Substitutions in a minibinder against a nucleotide modification associated domain

The target is a nucleotide modification associated domain-containing protein from metagenomes.

Target sequence: MAGRKHGHPRLYEILTEAADLHNRKNRDYAQGGEPLGNFDRRAAIYGLYPGLDLTDPAIVAVLDLLKQLDAYLWMKSEGYEGETESKRARLLDVLVYAGIAMIQEEEDGR

Starting minibinder sequence: SPNSPEAIARAVRELLRKSMTKEEVRELAAITDLKEQRRLILSIVKKFVKDNGVDIDPNTLATALQALIISDPEEAKAVID

Computed backbone of the complex, before any changes:
Amino acid sequence: MAGRKHGHPRLYEILTEAADLHNRKNRDYAQGGEPLGNFDRRAAIYGLYPGLDLTDPAIVAVLDLLKQLDAYLWMKSEGYEGETESKRARLLDVLVYAGIAMIQEEEDGR
Amino acid sequence: SPNSPEAIARAVRELLRKSMTKEEVRELAAITDLKEQRRLILSIVKKFVKDNGVDIDPNTLATALQALIISDPEEAKAVID
Repeated sequence: MAGRKHGHPRLYEILTEAADLHNRKNRDYAQGGEPLGNFDRRAAIYGLYPGLDLTDPAIVAVLDLLKQLDAYLWMKSEGYEGETESKRARLLDVLVYAGIAMIQEEEDGR
Repeated sequence: SPNSPEAIARAVRELLRKSMTKEEVRELAAITDLKEQRRLILSIVKKFVKDNGVDIDPNTLATALQALIISDPEEAKAVID
């Protein structure tokens, strides 16, 4: 029996899809993305942490992560029931940027 | 309060509208040396705070503005409209 699995079977498919998204975004990084988060809410969040070192590339990746997470929370807060693909895309971006931040932290610590 | 989330967000919008142009946002966003980017942003913020009597720490506004320019320069430019 397959009792060795300890996570949701879909997680591996989702992580694979996030990796695909990362590859596509690397080719398009020179292009601005469509604004998806609320500018005011993000400005307020960043202002809570005035000591952030924005020369830290891990922090820069987290800025992009927060933009996507805010968009997701806003969709949930506003009750966008039929926006399943859009909500999914925001969470996939969160996974990608979290991975990028982890890579940047590893490079700093080494 | 002047350091509330709402006050910080409002001040960032007013800074963009009153003290910056779309071209300046584009130029700042193109700076790869983020220490130099911060220095330029902080200079703009300090002038805005002084000229408008804003009761918010310039570093608070500079961090918020710098983060927004890094993460979404197109939306920052759109605010100026």

All structures and binding effects described here are inferred by computation, not observed in experiments.

The first mutant is T60M+L68R+S71D+V79S. In the starting binder, Leu68 lies among target Phe39, Arg42, Ala43 and Tyr46, Thr60 meets target Gly47, Val79 meets target Phe39, and Ser71 only grazes the surface. Predicted binding is weaker, and the starting design remains the parent sequence. The mutant cannot be placed reliably on the target, but an arginine at position 68 would bring charge into a largely nonpolar site beside target Arg42, a plausible cost.

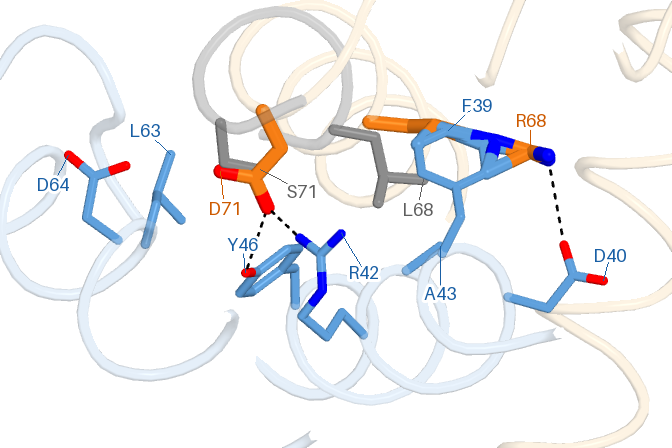
S71D and L68R near target Phe39, Arg42, Tyr46 and Asp64, with old side chains in gray, new ones in orange and target residues in blue. In every panel, a dashed line is a polar contact in that particular model; some don't hold up in repeat predictions, and the text doesn't count them.

In Q66D+L68V+E74Q+V79Y, binder Leu68 and Val79 change together with Gln66, which rests against target Leu54, and Glu74, which has no lasting partner. This mutant is a poorer predicted binder than the parent sequence. Its position on the target is uncertain. Valine may fill the leucine's site incompletely, and aspartate seems ill suited to a nonpolar neighbour.

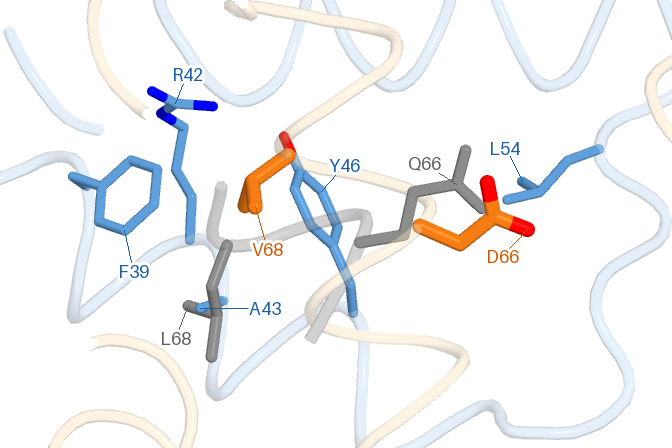
L68V and Q66D with target Phe39, Arg42, Ala43, Tyr46 and Leu54.

A76P replaces an alanine in binder helix 5 that touches target Phe39. The substitution is predicted to boost binding greatly and enters the parent sequence. Proline keeps the Phe39 contact. Binder Glu75 exchanges a hydrogen bond to the Phe39 backbone for a salt bridge with target Lys67, while binder Ile8 and Ala78 reach target Ala44 and Leu36, respectively. Proline is often tolerated near the start of a helix, and in this sequence it may adjust how helix 5 sits.

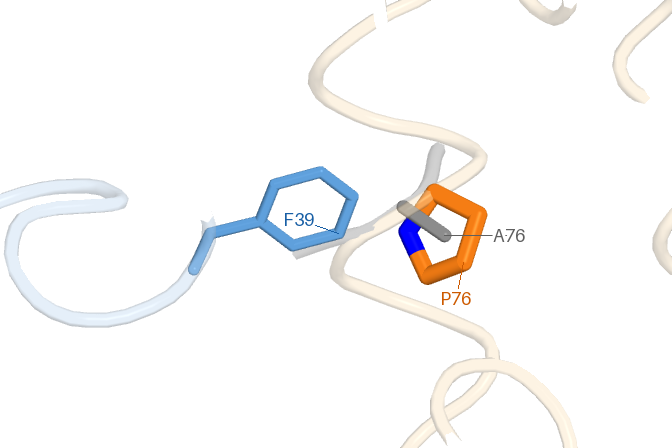
A76P beside target Phe39.

P5S+T63S+A67R+L68V alters binder Pro5, which skims target Ala44; Thr63, which hydrogen bonds to the backbone of target Pro50; Ala67, which fits against target Tyr46 and Leu63; and Leu68. The modelled interaction gets much weaker, and no dependable complex emerges. A long, charged arginine probably fits badly in the alanine's nonpolar niche, although the other substitutions may share the blame.

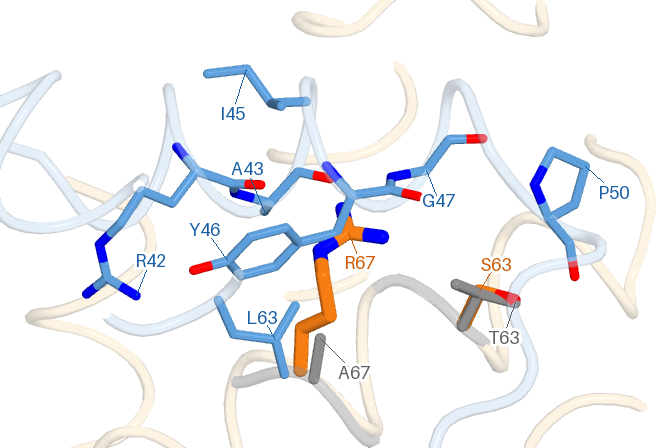
A67R and T63S, overlaid on the parent's pose, near target Tyr46, Pro50 and Leu63.

I70W+V79L enlarges binder Ile70, which contacts target Leu54, Val60 and Leu63, and binder Val79, which contacts target Leu36 and Phe39. Predicted binding is much weaker. The tryptophan meets target Val60 and Asp64 but leaves the leucines, and Leu79 retains only Phe39. Binder Arg13 also loses target Phe39, and Ala78 loses target Leu36, though binder Leu34 gains target Leu54. The added bulk appears to disturb a close hydrophobic fit.

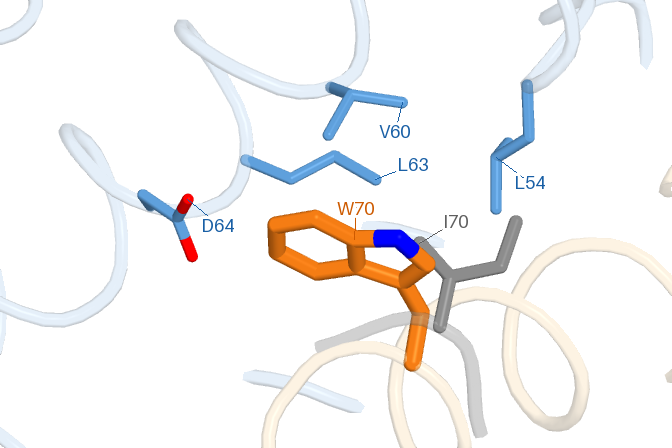
I70W with target Leu54, Val60, Leu63 and Asp64.

V12W+L68F puts aromatic rings in place of binder Val12 and Leu68, both of which lean on target Phe39 and Ala43. The result is a far poorer predicted binder with no well-defined placement. Since the original side chains converge on the same patch, crowding is a reasonable explanation.

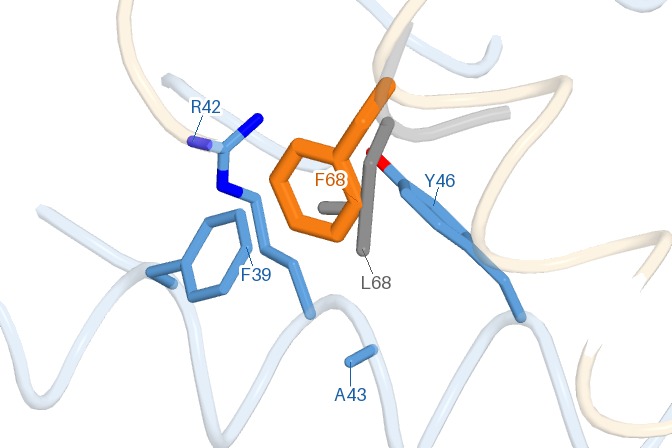
L68F among target Phe39, Arg42, Ala43 and Tyr46.

L34K+S71V changes binder Leu34, next to target Thr55, and Ser71, which only brushes target Arg42, Tyr46, Asp64 and Lys67. The modelled interaction gets stronger, and both substitutions join the parent sequence. Lys34 still touches Thr55, while Val71 now presses against target Leu63. Replacing a small polar group with a nonpolar one probably extends the hydrophobic face of binder helix 4, although a contribution from the lysine cannot be excluded.

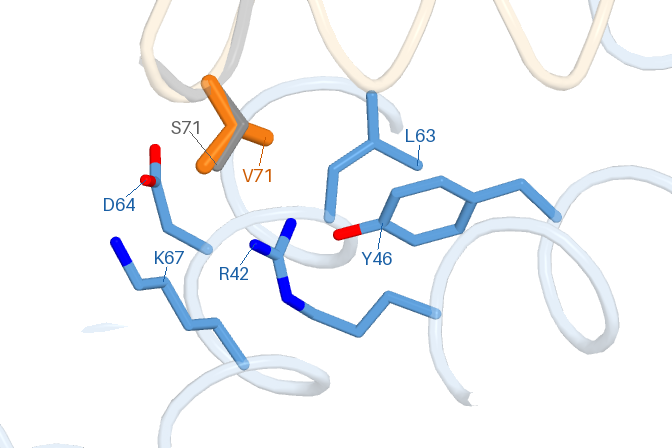
S71V with target Arg42, Tyr46, Leu63, Asp64 and Lys67.

P5H+L16F+A67G+E75N revisits binder Pro5 and Ala67 and also replaces Leu16, a neighbour of target Phe39, and Glu75, which forms salt bridges with target Arg42 and Lys67. Together they are predicted to diminish binding sharply. The geometry of the complex is unresolved, but asparagine cannot supply the glutamate's charge, and glycine would remove a packing methyl group and might loosen helix 4.

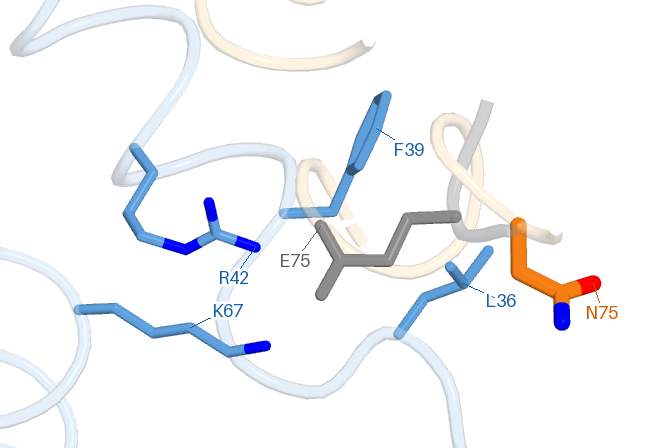
E75N, overlaid on the parent's pose, near target Leu36, Phe39, Arg42 and Lys67.

L68I+I70L+V71A+V79A exchanges nonpolar residues for others. In the parent sequence, Leu68 sits between target Phe39 and Tyr46, Ile70 meets target Leu54 and Val60, Val71 meets target Leu63, and Val79 meets target Phe39. Predicted binding is far weaker. Ile68 keeps the same partners and Leu70 trades target Val60 for Leu63, but both alanines largely fall out of contact. Binder Arg38 also loses its hydrogen bond to the backbone of target Pro50. Reduced hydrophobic coverage is a likely cause.

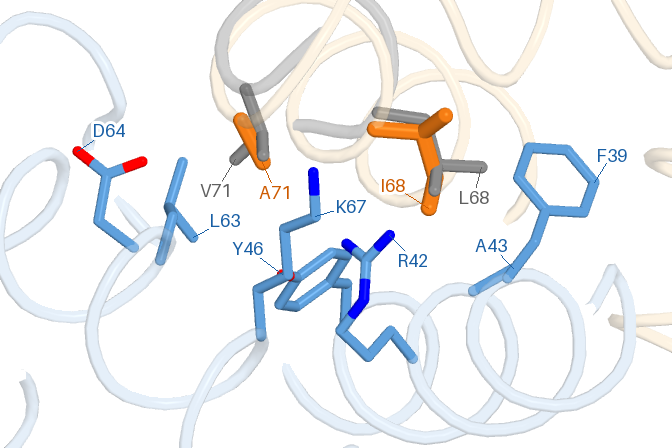
L68I and V71A near target Phe39, Arg42, Tyr46 and Leu63.

V12L+R13K+A78I+V79L affects binder Val12 and Val79, both against target Phe39; Arg13, salt-bridged to target Asp40; and Ala78, now only marginally in reach of target Leu36. This is a much poorer predicted binder. Ile78 engages Leu36, Leu79 stays on Phe39 and Lys13 preserves the salt bridge, yet Leu12 makes only faint contact. Binder Ile8, Arg38 and Ala67 lose target Ala44, Pro50 and Leu63, respectively, which suggests that the larger nonpolar side chains shift the binder's seating.

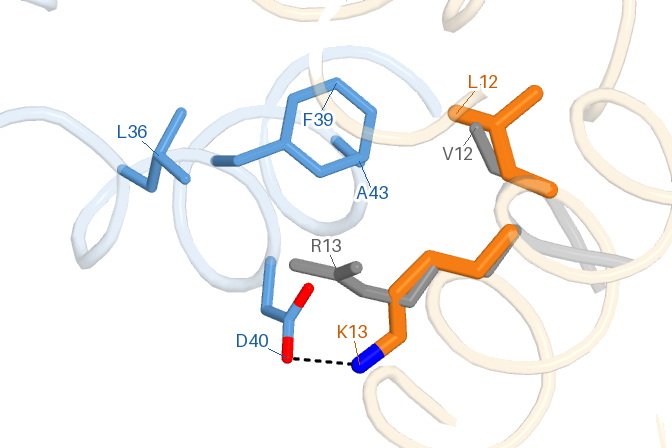
R13K and V12L with target Leu36, Phe39, Asp40 and Ala43.

R13A+R38G+V71T+E75Q replaces the binder's partners for target Asp40 (Arg13), the Pro50 backbone (Arg38), Leu63 (Val71), and Arg42 and Lys67 (Glu75). The modelled interaction gets far weaker, leaving no trustworthy arrangement to inspect. Loss of complementary charges is a plausible reason, and threonine would also put a hydroxyl group at a hydrophobic contact.

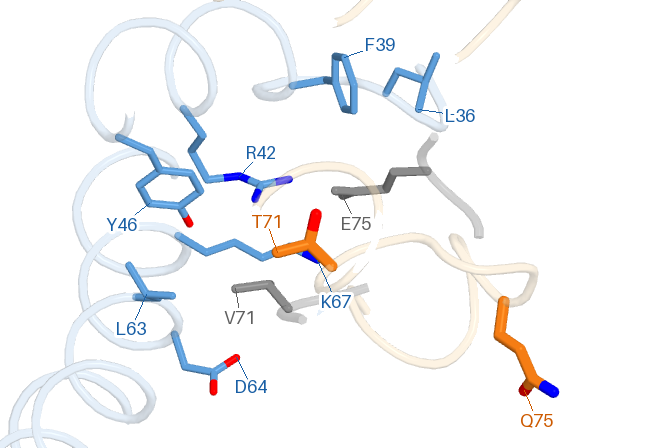
E75Q and V71T, overlaid on the parent's pose, near target Arg42, Leu63 and Lys67.

V45A shortens a residue in binder helix 3 that has no persistent contact with the target. Predicted binding is essentially unchanged, and the parent sequence keeps its valine. The alanine likewise stays clear of the target, which probably explains the tolerance.

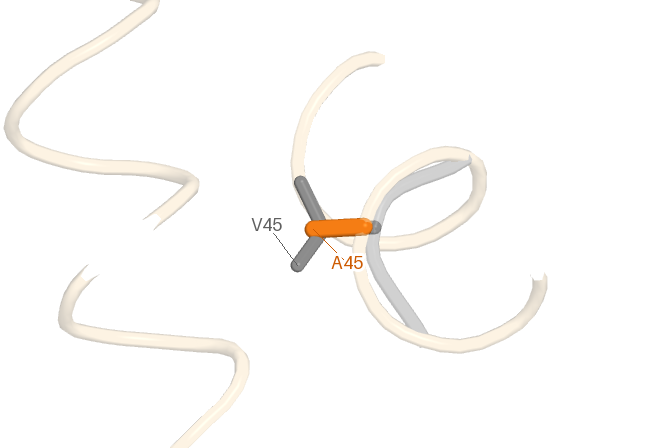
V45A, with no target residue near enough to be drawn.

In E27A+I56V+D57A+T60N, binder Glu27, Ile56 and Asp57 have no steady partners on the target, whereas Thr60 rests on target Gly47. Predicted binding is stronger, and this mutant becomes the parent sequence. Asn60 hydrogen bonds to the Gly47 backbone and lies against target Pro50, and binder Ile8 gains target Leu48. An amide is well suited to the exposed backbone at the end of a target helix, so T60N is the likeliest contributor, but its effect is not isolated.

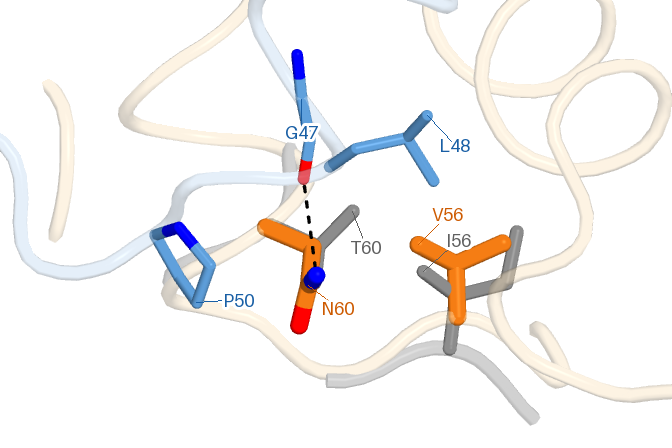
T60N and I56V with target Gly47, Leu48 and Pro50.

A9K+A64G changes binder Ala9, against target Asp40, and binder Ala64, against target Ala43. The pair is predicted to diminish binding greatly. Lys9 touches Asp40 without forming a salt bridge, and Gly64 scarcely reaches the target. Losing a snug methyl group and making helix 4 more flexible may both matter, and the lysine seems to offer no compensation.

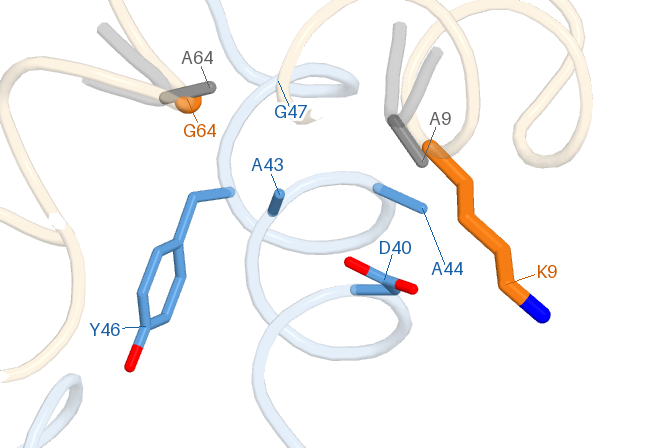
A9K and A64G near target Asp40, Ala43, Tyr46 and Gly47.

P76A+K77A returns binder Pro76, on target Phe39, to alanine and trims Lys77, which has no stable target contact. The modelled interaction stays about the same, so the parent sequence is retained. Ala76 still meets Phe39, while binder Glu75 loses its salt bridge with target Lys67. The contacts do not explain why reversing A76P costs so little. The proline's benefit may depend on the surrounding sequence, or K77A may offset its removal.

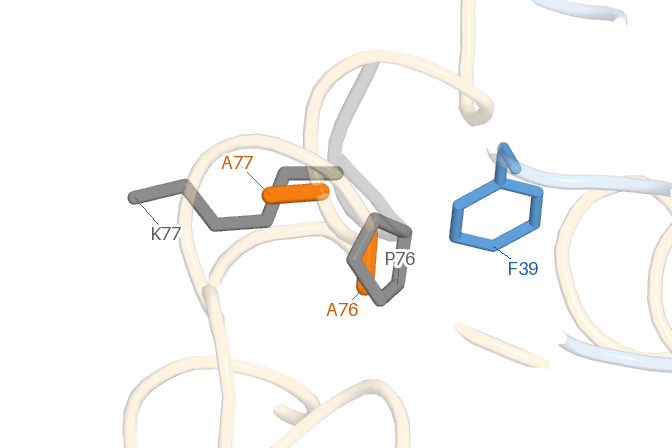
P76A and K77A with target Phe39.

I8N+N59M+A67M+D72S involves binder Ile8, which spans target Ala44, Gly47 and Leu48; Asn59, at the fringe of target Pro50; Ala67, against target Tyr46 and Leu63; and Asp72, salt-bridged to target Lys67. Predicted binding is much weaker. Met67 additionally reaches target Leu52 and Leu54, and binder Pro5 gains target Ala44, but Asn8 and Ser72 hardly engage the surface. The lost nonpolar patch and charge pair probably outweigh any gain.

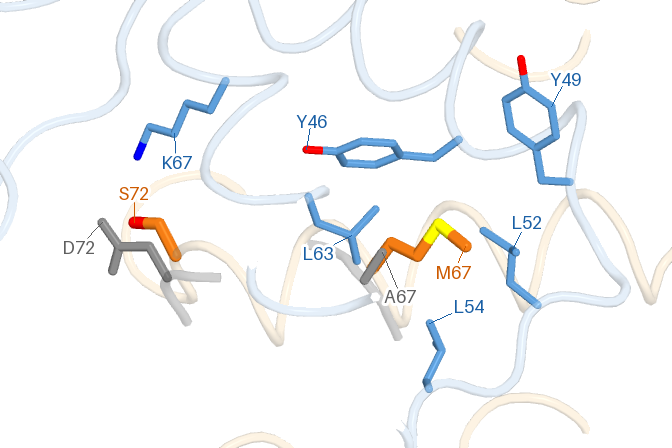
A67M and D72S near target Tyr46, Leu52, Leu54, Leu63 and Lys67.

S1G changes the binder's N-terminal serine, which makes no sustained contact with the target. The mutant is neither a better nor a poorer predicted binder and is not carried forward. Glycine also finds no partner, consistent with a terminus outside the interface.

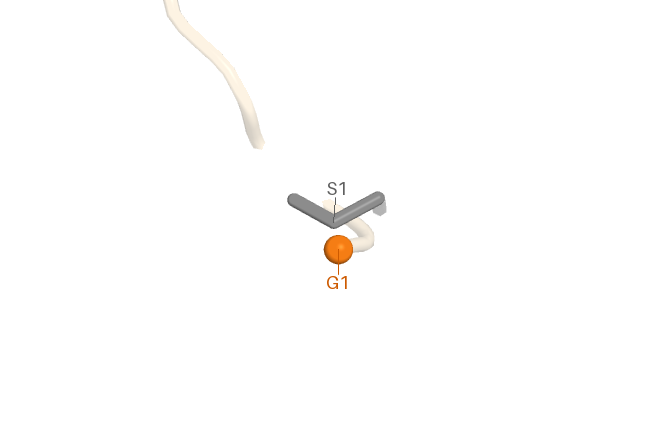
S1G, with no target residue close enough to show.

The best design overall carries E27A+L34K+I56V+D57A+T60N+S71V+A76P. It is a far better predicted binder than the starting design, and its interface is modelled with confidence.

Final sequence: SPNSPEAIARAVRELLRKSMTKEEVRALAAITDKKEQRRLILSIVKKFVKDNGVDVAPNNLATALQALIIVDPEEPKAVID

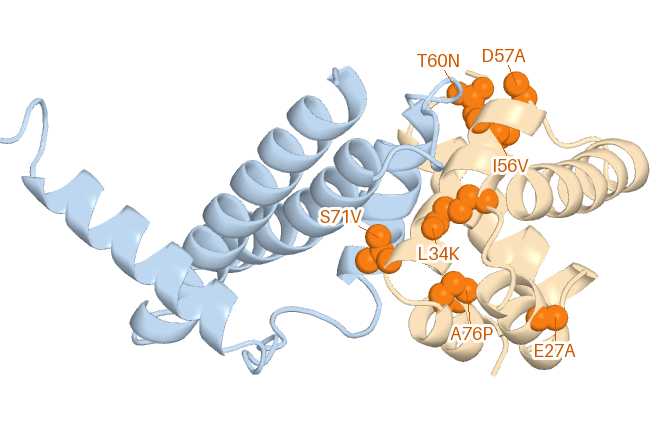
The whole final complex, with the target in pale blue, the binder in pale orange and side chains that differ from the start as orange spheres.

The predictions favor a binder that covers this target's nonpolar surface with closely fitted side chains of modest size. Binder Val12, Leu16, Leu68, Pro76 and Val79 surround target Phe39, although alanine also serves at position 76 when paired with K77A in the later sequence. Binder Ala64 and Ala67 sit close against target Ala43 and Tyr46, binder Ile70 and Val71 cover target Leu54, Val60 and Leu63, and binder Ile8 lies across target Ala44, Gly47 and Leu48.

Around this core, the favored design offers a positive charge to target Asp40 through Arg13, and negative charges to target Arg42 and Lys67 through Glu75 and Asp72. Binder Asn60 hydrogen bonds to the target backbone at Gly47, and binder Arg38 and Thr63 do so at Pro50. Because most substitutions come in groups, the preferences of individual positions remain inferences. Taken together, the predictions favor keeping these polar partners, avoiding aromatic bulk or new charge in the core, and not trimming side chains that already touch the target to the point where they lose contact.